# Shaping a Nanobody to Fit a RelE/ParE-Family Toxin, One Edit at a Time

## The target and its site

The target is a RelE/ParE-family toxin from Planctomycetota, the toxin half of a type II toxin-antitoxin system. The sequence shown may be one domain of it.

Target sequence: MAKWKIELKDVGPGRACETVVVEAENLVKAKVHAMRACRRHLPGGDIYLEAEGHYRYLVIYNLDEVGEVQLTCLDARSRGAAQPRQVQESESLT

The site combines strands and loops. Y48, E50, E52, L58, I60, D64 and E65 lie in strands, while G45, D46, N62 and L63 lie in loops. Two features stand out: a cluster of acidic side chains (D46, E50, E52, D64, E65) and a greasy area formed by L58, I60 and L63, with the aromatic ring of Y48 also on offer.

The binder is a nanobody, a single antibody domain that usually grips its target through three loops, CDR1, CDR2 and CDR3. Its residues are numbered sequentially along the chain.

Starting nanobody sequence: QVQLVESGGGLVQAGGTLKLSCAASGSGFIIKAMAWYRQAPGKQRELVASITDDGSTYYADSVKGRFTISKDNAENTLYLRMNSLKPEDTAVYYCKARVRGSGRNLPYWGQGTQVTVSS

Computed backbone of the complex, before any changes:
């Protein structure tokens, strides 16, 4: 498990900017959390993340670009280092 | 510029099968994703299925298990195989492409092909 910072930038019609910290095993799982966060601002339809740079993604909704996500791995090789405060979420959106 | 031309629509009996095609032509573009939308009379256009350049797919709940989206990268052609057709599938079906060319990513639409499902 590693800690990931997820930054939503200008997402959806409300142009949401949101930052959350989650625990995920890897990038694939961290991206699932990022898509779940985007879903809060983009109900229904098809959402996916299109790579644009290092852990930087365009948010694509029904084939339209509607925002951006930046991921940051905070603690990939932790050995008890201090960590940011976490936000725990259940997997209620699957 | 990208041009999208749909074909394969027509009249079919309920329970039947159709295969739609959408040919993409033009120069100076890279297709990032393609999708099928449909619009029934008096309704808003809705996403039916989509496929990304890496092959990931999405289906609306109303068509899961009955419709299959696919593409031929060599031909820049999108397909929709529609099985077990129902009268409620009657609509104009539109192709949409997300492309990257010089400049910004832009969506493109075809002009549509009519699908009519009779009982």
């Amino acid at each position: 498990m590693a800690k990931w910072k997820i930054e939503l930038k200008d997402v959806g019609p409300g142009r949401a900017c949101e930052t959350v910290v989650v625990e995920a095993e890897n990038l694939v799982k961290a991206k699932v959390h990022a898509m779940r966060a985007c879903r809060r601002h983009l109900p229904g339809g098809d959402i996916y993340l299109e790579a644009e740079g290092h852990y930087r993604y365009l948010v694509i909704y029904n084939l339209d670009e509607v925002g951006e996500v930046q991921l940051t791995c905070l603690d990939a090789r932790s050995r008890g280092a201090a960590q940011p405060r976490q936000v725990q979420e259940s997997e209620s959106l699957t | 510029q990208v041009q999208l031309v749909e074909s394969g629509g027509g009249l079919v009996q309920a329970g039947g099968t159709l295969k739609l095609s959408c040919a993409a032509s033009g120069s100076g573009f890279i297709i990032k994703a393609m999708a099928w939308y449909r619009q029934a009379p008096g309704k808003q256009r809705e996403l039916v299925a989509s496929i990304t350049d890496d092959g990931s797919t999405y289906y609306a709940d109303s068509v899961k298990g009955r419709f299959t989206i696919s593409k031929d990268n060599a031909e820049n052609t999108l397909y929709l195989r529609m099985n077990s057709l129902k009268p409620e599938d009657t609509a104009v079906y539109y192709c949409k492409a997300r492309v990257r060319g010089s400049g910004r990513n832009l969506p493109y639409w075809g002009q549509g092909t009519q699908v009519t499902v009779s009982s």

In the starting model, K32, A33 and A35 represent CDR1 at the interface; S50, T52 and Y58 represent CDR2; K96 and R98 represent CDR3. Y37, from the framework, adds a hydrogen bond to the backbone of N62.

Every structure here is a computed model, and each effect on binding is a computer's estimate that no experiment has tested. Each variant is compared with the baseline, the best design so far, and replaces it only if the prediction improves. Before reading each outcome, try guessing it from the chemistry.

## 1. A33S

The edit A33S, in CDR1, has a strongly negative predicted effect, so the baseline stays as it is. In the baseline, A33 rests against the target's L63. With serine there, the model no longer settles on a reliable placement, leaving no new contacts to compare. Serine is nearly as small as alanine but polar, so a likely reason is that its hydroxyl suits greasy L63 poorly.

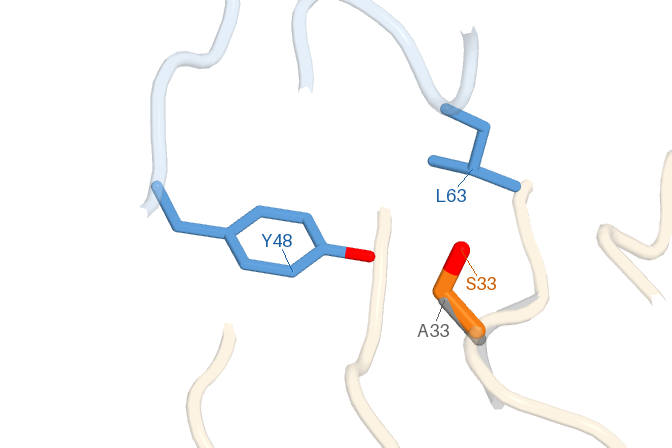
Close-up of A33S laid onto the earlier design's pose, with the old side chain in gray, the new one in orange and target residues Y48 and L63 in blue. Here and below, any dashes link polar atoms that lie close in one sampled model; the discussion ignores those that don't recur across predictions.

## 2. Y58Q

Y58Q changes a CDR2 residue, and the predicted effect is strongly negative; the edit is dropped. Y58 lies against G45 and D46 of the target. The variant gives no trustworthy pose. Glutamine is polar and lacks an aromatic ring, so losing the broad face of tyrosine may be what hurts.

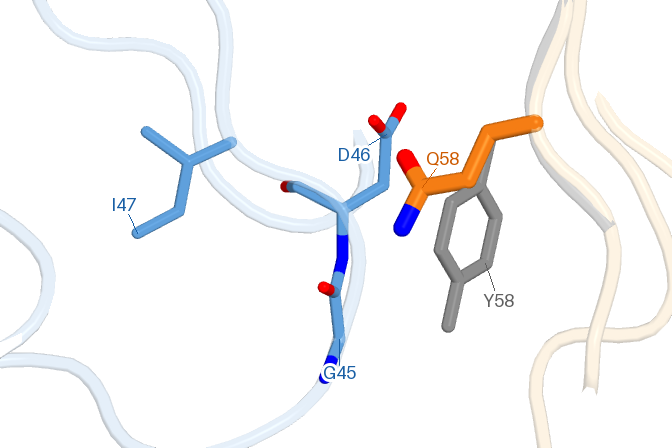
Close-up of Y58Q laid onto the earlier design's pose, near target residues G45, D46 and I47.

## 3. A35L

For A35L, at the edge of CDR1, the predicted effect is strongly negative, and the baseline is kept. A35, like A33, sits against L63. Leucine is just as nonpolar but considerably larger, and the model loses its dependable placement. The extra bulk probably does not fit in this close-set spot.

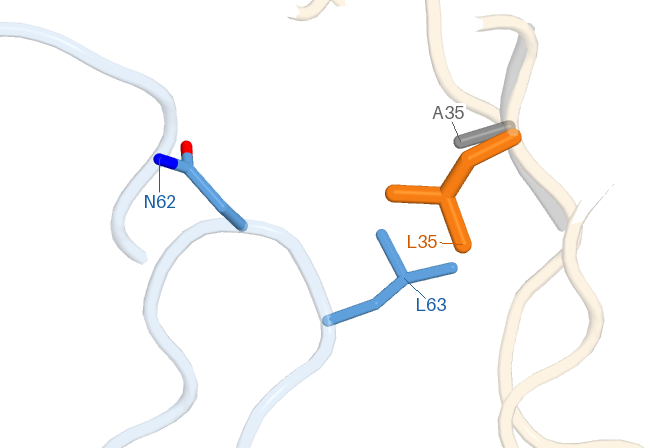
Close-up of A35L laid onto the earlier design's pose, near target residues N62 and L63.

## 4. G101I

G101I, in CDR3, has a positive predicted effect and becomes part of the baseline. Neither the old glycine nor the new isoleucine holds a steady contact with the target. What changes is the pose, which shifts, and R98, which gains a salt bridge with E65. That pairing of opposite charges may account for some of the benefit, but the contacts do not show how residue 101 brings it about.

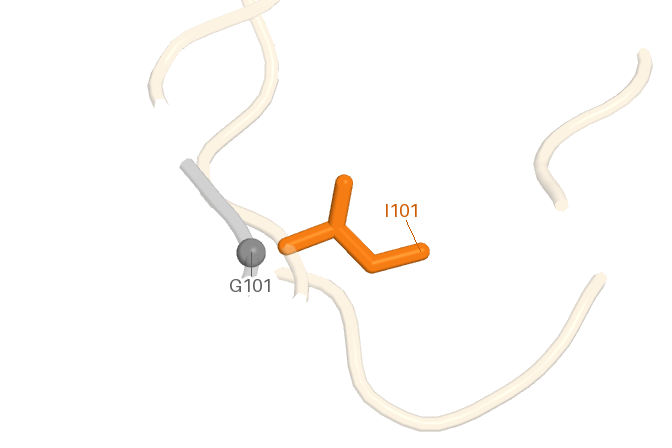
Close-up of G101I, with the old binder laid onto the new pose and no target residue near enough to be drawn.

## 5. Y58E

Y58E returns to the CDR2 tyrosine, and its predicted effect is strongly negative, so it is not carried forward. In the current baseline, Y58 touches E91 as well as G45 and D46. With glutamate, no reliable pose emerges. The aromatic ring is lost, as it was with glutamine, and a negative charge now faces the acidic D46 and E91, which probably adds repulsion.

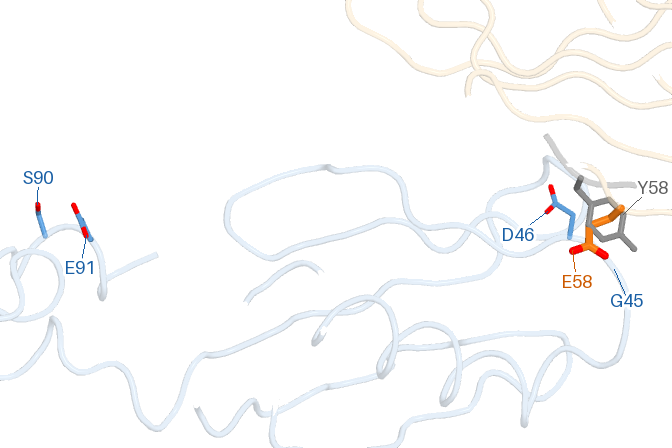
Close-up of Y58E, near target residues G45, D46, S90 and E91.

## 6. S56A

With S56A, in CDR2, the predicted effect is close to neutral, and the baseline does not change. S56 only grazes V87 and E89 on the target, and alanine makes no steady contact at all. Removing a small hydroxyl from so loose a contact appears to cost little.

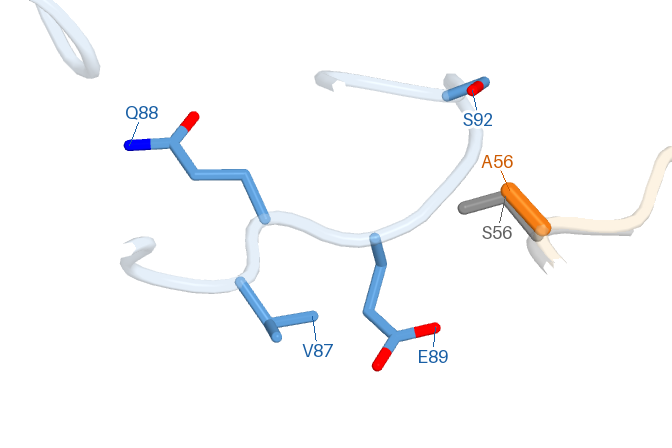
Close-up of S56A, near target residues V87, Q88, E89 and S92.

## 7. S50H

S50H, in CDR2, has a strongly negative predicted effect and is set aside. On paper the new residue looks busy: it keeps the hydrogen bond with D46 and adds contacts with D46, Y48 and L63. Yet the pose shifts, and Y58 loses its contact with G45. Histidine is much bigger than serine, so it may win its own contacts by disturbing its neighbors. More contact at one position is not always a better interface.

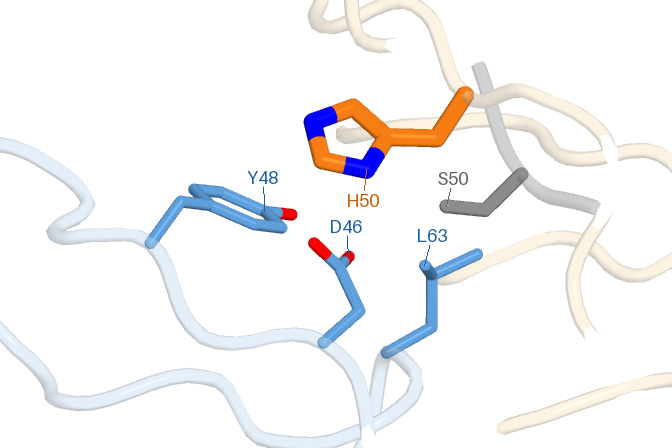
Close-up of S50H, near target residues D46, Y48 and L63.

## 8. K32N

The CDR1 edit K32N comes out strongly negative in predicted effect, and the baseline keeps its lysine. K32 forms a salt bridge with the target's E50. Asparagine still reaches E50, with a hydrogen bond and close contact, but it carries no charge. The pose also shifts: A33 now meets Y48, R98 lies against E50, and the hydrogen bond from K96 moves from the backbone of N62 to that of L63. Losing the positive charge opposite E50 is a plausible reason that the new contacts do not compensate.

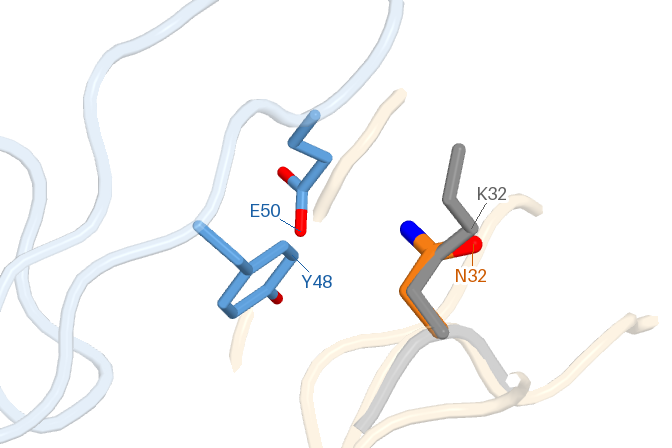
Close-up of K32N, with the old binder laid onto the new pose, near target residues Y48 and E50.

## 9. Y59F

Y59F, in CDR2, leaves the prediction essentially level: the effect is neutral, and the edit is not adopted. Y59 has only a fleeting contact with E91, and phenylalanine has no steady one. The edit removes a hydroxyl while keeping the ring, and at this loosely engaged position the hydroxyl seems to matter little.

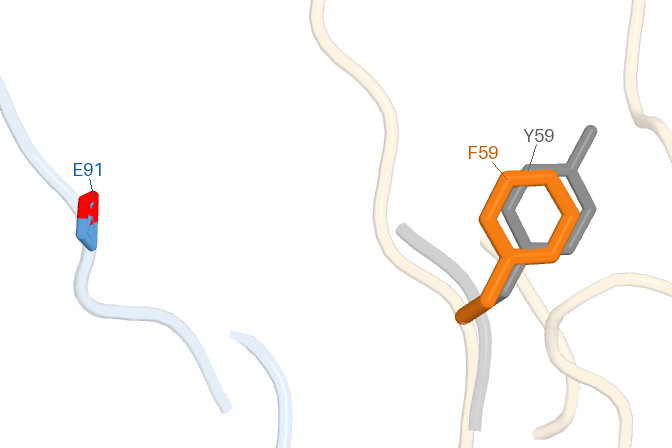
Close-up of Y59F, near target residue E91.

## 10. Y59R

Y59R is a more drastic edit at the same position, swapping an aromatic ring for a positive charge. Here too the predicted effect is neutral, and the baseline stands. Arginine might be expected to pair with the acidic E91, but the model shows no steady contact. Opposite charges help only if they actually meet, and residue 59 seems to sit at the margin of the interface.

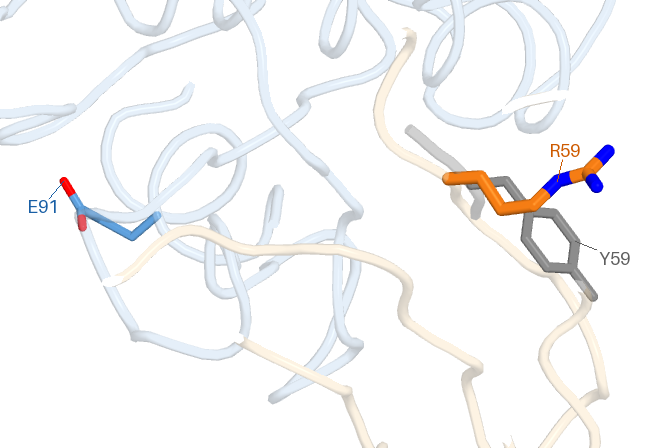
Close-up of Y59R, near target residue E91.

## 11. A33L

A33L tests a larger greasy side chain in CDR1, and the predicted effect is strongly negative; alanine stays. A33 sits against L63, and with leucine the model again fails to find a consistent placement. Polarity cannot be the problem this time, so size is the likelier one. Together with A33S, this suggests a spot that prefers a side chain both small and nonpolar.

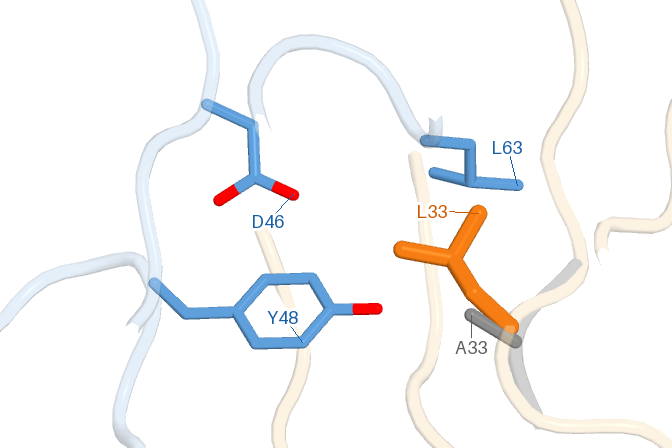
Close-up of A33L laid onto the earlier design's pose, near target residues D46, Y48 and L63.

## 12. Y58D

Y58D puts a short acidic side chain in CDR2, with a strongly negative predicted effect, and the baseline retains Y58. The tyrosine's contacts with G45, D46 and E91 give way to a model without a dependable pose. Aspartate, like glutamate, brings a negative charge toward acidic neighbors. But uncharged glutamine fares badly too, so the missing aromatic ring is the explanation that fits all three variants.

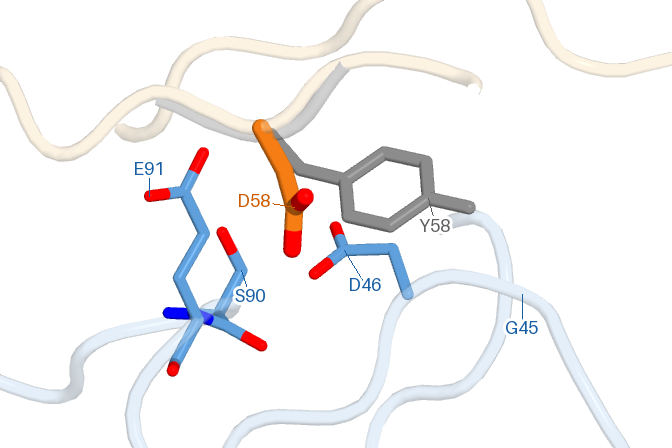
Close-up of Y58D laid onto the earlier design's pose, near target residues G45, D46, S90 and E91.

## 13. T52Y

T52Y, in CDR2, shows a positive predicted effect and joins G101I in the baseline. T52 touches only Y48. Tyrosine keeps that contact, adds another with D46, and also forms a hydrogen bond with D46. The pose shifts, and nearby D54 gains a hydrogen bond and close contact with Y48. A large aromatic side chain that can also hydrogen-bond seems well matched to a tyrosine beside an acid.

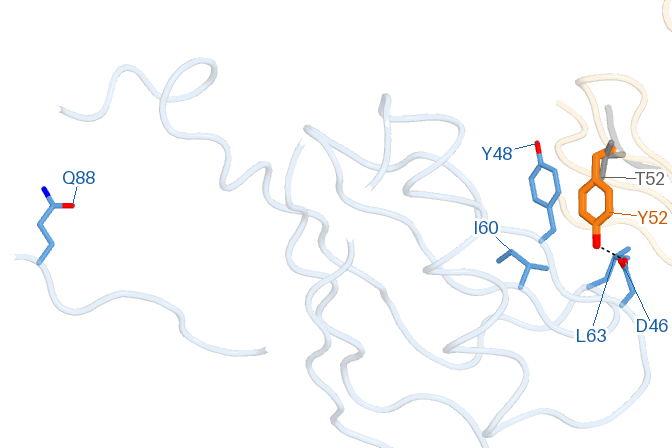
Close-up of T52Y, near target residues D46, Y48, I60, L63 and Q88.

## 14. A33S

A33S is tried again, now on a baseline carrying both G101I and T52Y. The predicted effect is still strongly negative, and A33 remains. The alanine's contact with L63 is again replaced by a model with no settled pose. The improved surroundings do not rescue serine, which is consistent with its polarity being unwelcome beside L63.

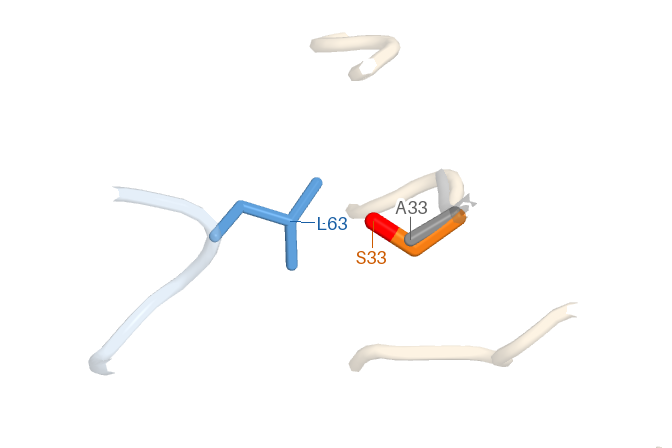
Close-up of A33S laid onto the earlier design's pose, near target residue L63.

## 15. K96Y

K96Y, in CDR3, has a negative predicted effect, though not among the most severe, and is not kept. K96 does three jobs: it hydrogen-bonds to the backbone of N62, lies against L63 and forms a salt bridge with D64. Tyrosine keeps contact with L63 and hydrogen-bonds to that residue's backbone, but cannot replace the salt bridge. Elsewhere, L47 and Y52 reach L63 and R98 touches E65, while A33 loses L63 and R98 loses I60. The lost charge pairing with D64 is a reasonable suspect.

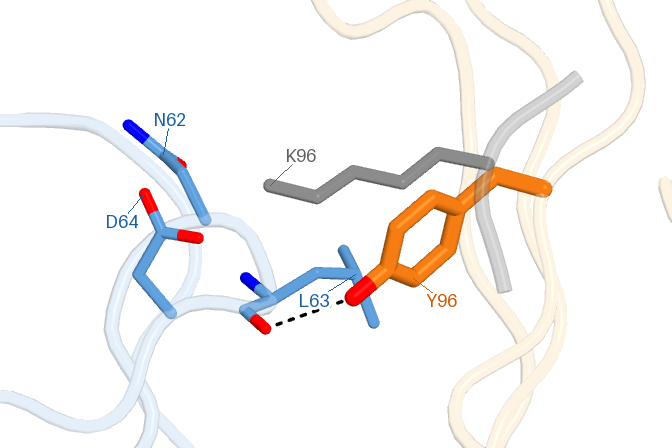
Close-up of K96Y, near target residues N62, L63 and D64.

## 16. R100S

For R100S, also in CDR3, the predicted effect is neutral, and the baseline continues unchanged. Neither arginine nor serine makes steady contact with the target. K32 does gain a salt bridge with E50, yet the overall estimate hardly moves. Although the site is acidic, a positive charge at position 100 seems to contribute little, probably because it does not reach an acid.

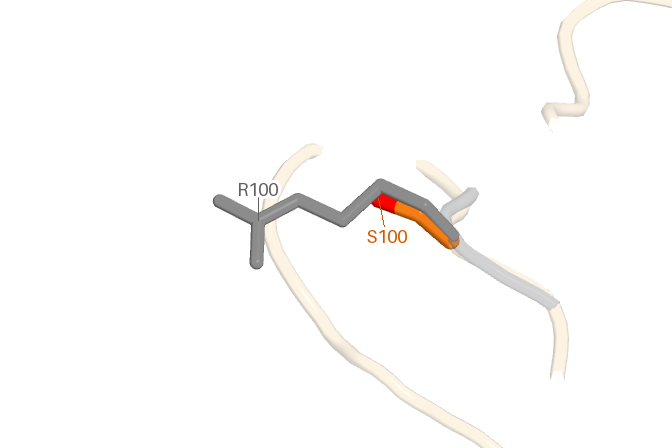
Close-up of R100S, with the old binder laid onto the new pose and no target residue near enough to be drawn.

## 17. D53Y

D53Y, in CDR2, also gives a neutral predicted effect, and the edit is left out. D53 meets Y48 only in passing, and the new tyrosine finds no steady partner. An aromatic ring next door, at position 52, has much to touch; here it has nothing, so the same side chain brings no visible gain.

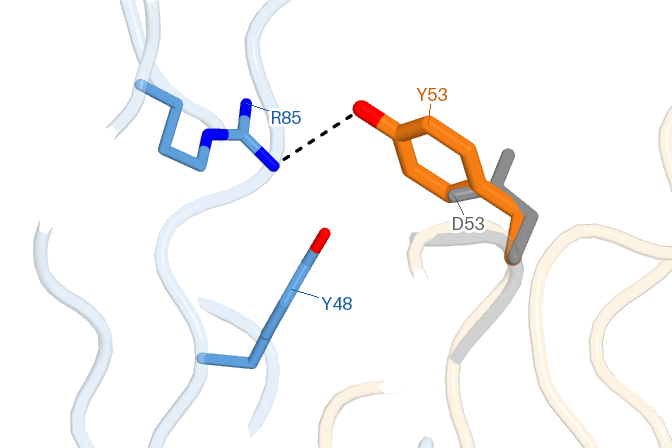
Close-up of D53Y, with the old binder laid onto the new pose, near target residues Y48 and R85.

## 18. S56N

S56N revisits another CDR2 position, and the predicted effect is neutral; serine stays. In this baseline S56 lightly meets Y48, whereas asparagine lies against Q88. The new contact is real in the model but does not improve the estimate. With alanine also neutral here, position 56 seems to have little influence.

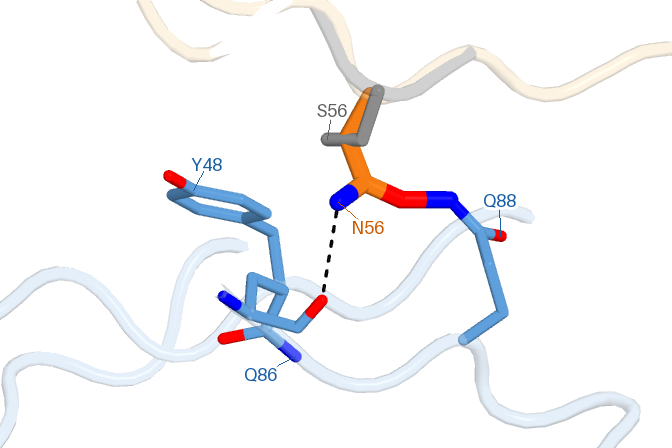
Close-up of S56N, with the old binder laid onto the new pose, near target residues Y48, Q86 and Q88.

## 19. N105L

N105L, in CDR3, has a negative predicted effect, and the baseline keeps asparagine. N105 makes light contact with E50, E52, L58 and E65. Leucine still brushes the first three but not E65, and K32 loses its contact with E50. A greasy side chain among so many acids is probably a poor match, even with L58 nearby.

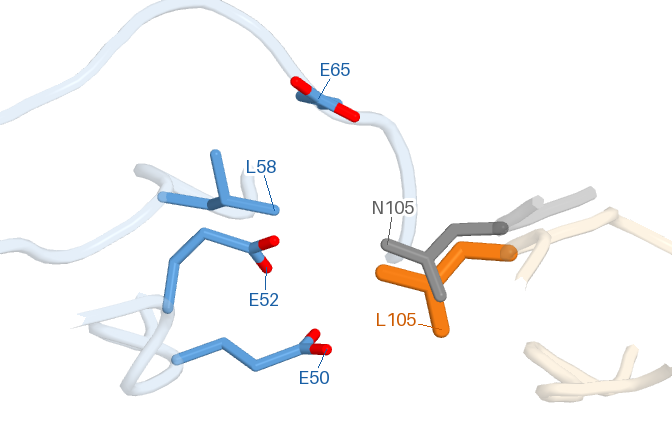
Close-up of N105L, near target residues E50, E52, L58 and E65.

## The final design

The best design carries two edits, G101I and T52Y. Its predicted improvement over the starting nanobody is large, and the model is confident about the interface.

Final nanobody sequence: QVQLVESGGGLVQAGGTLKLSCAASGSGFIIKAMAWYRQAPGKQRELVASIYDDGSTYYADSVKGRFTISKDNAENTLYLRMNSLKPEDTAVYYCKARVRISGRNLPYWGQGTQVTVSS

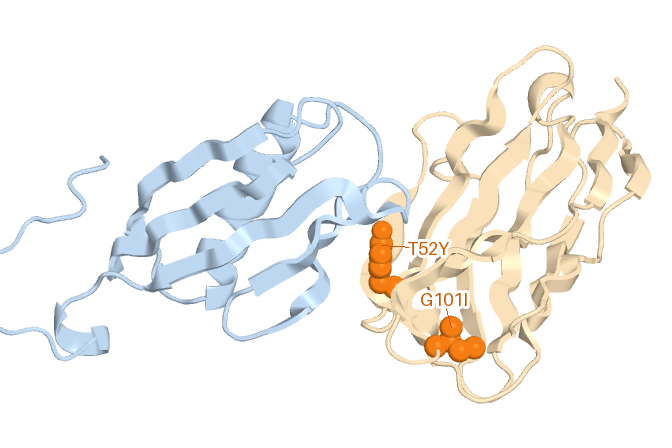
The whole final complex, with the target in pale blue, the binder in pale orange and the side chains that differ from the start, at positions 52 and 101, as orange spheres.

## What this target wants from a binder

The predictions favor positive charge where it meets the acidic strands. K32 lies by E50, K96 pairs with D64, and R98 pairs with E50 and E65. Replacing K32 or K96 with an uncharged residue lowers the estimate; R98 is never varied, so its importance is inferred from its contacts alone. Charge without a partner earns little, as positions 59 and 100 show.

Around L63, the predictions favor small, nonpolar side chains. At position 33, both polar serine and bulky leucine do badly, and at position 35 leucine does too. Alanine is the safe choice at both.

In CDR2, tyrosine suits positions 52 and 58, where it meets Y48, D46 and G45. At 58, glutamine, glutamate and aspartate all fail, so the aromatic ring appears to matter, and acids there are best avoided. Position 50 favors small serine, which hydrogen-bonds with D46; histidine keeps that bond but does much worse. At position 105, asparagine is favored over leucine.

Positions 53, 56 and 59 tolerate the edits tried, so they offer freedom but little leverage. Isoleucine at 101 is favored without touching the target, a reminder that a helpful residue may act indirectly, for reasons the contacts do not fully reveal.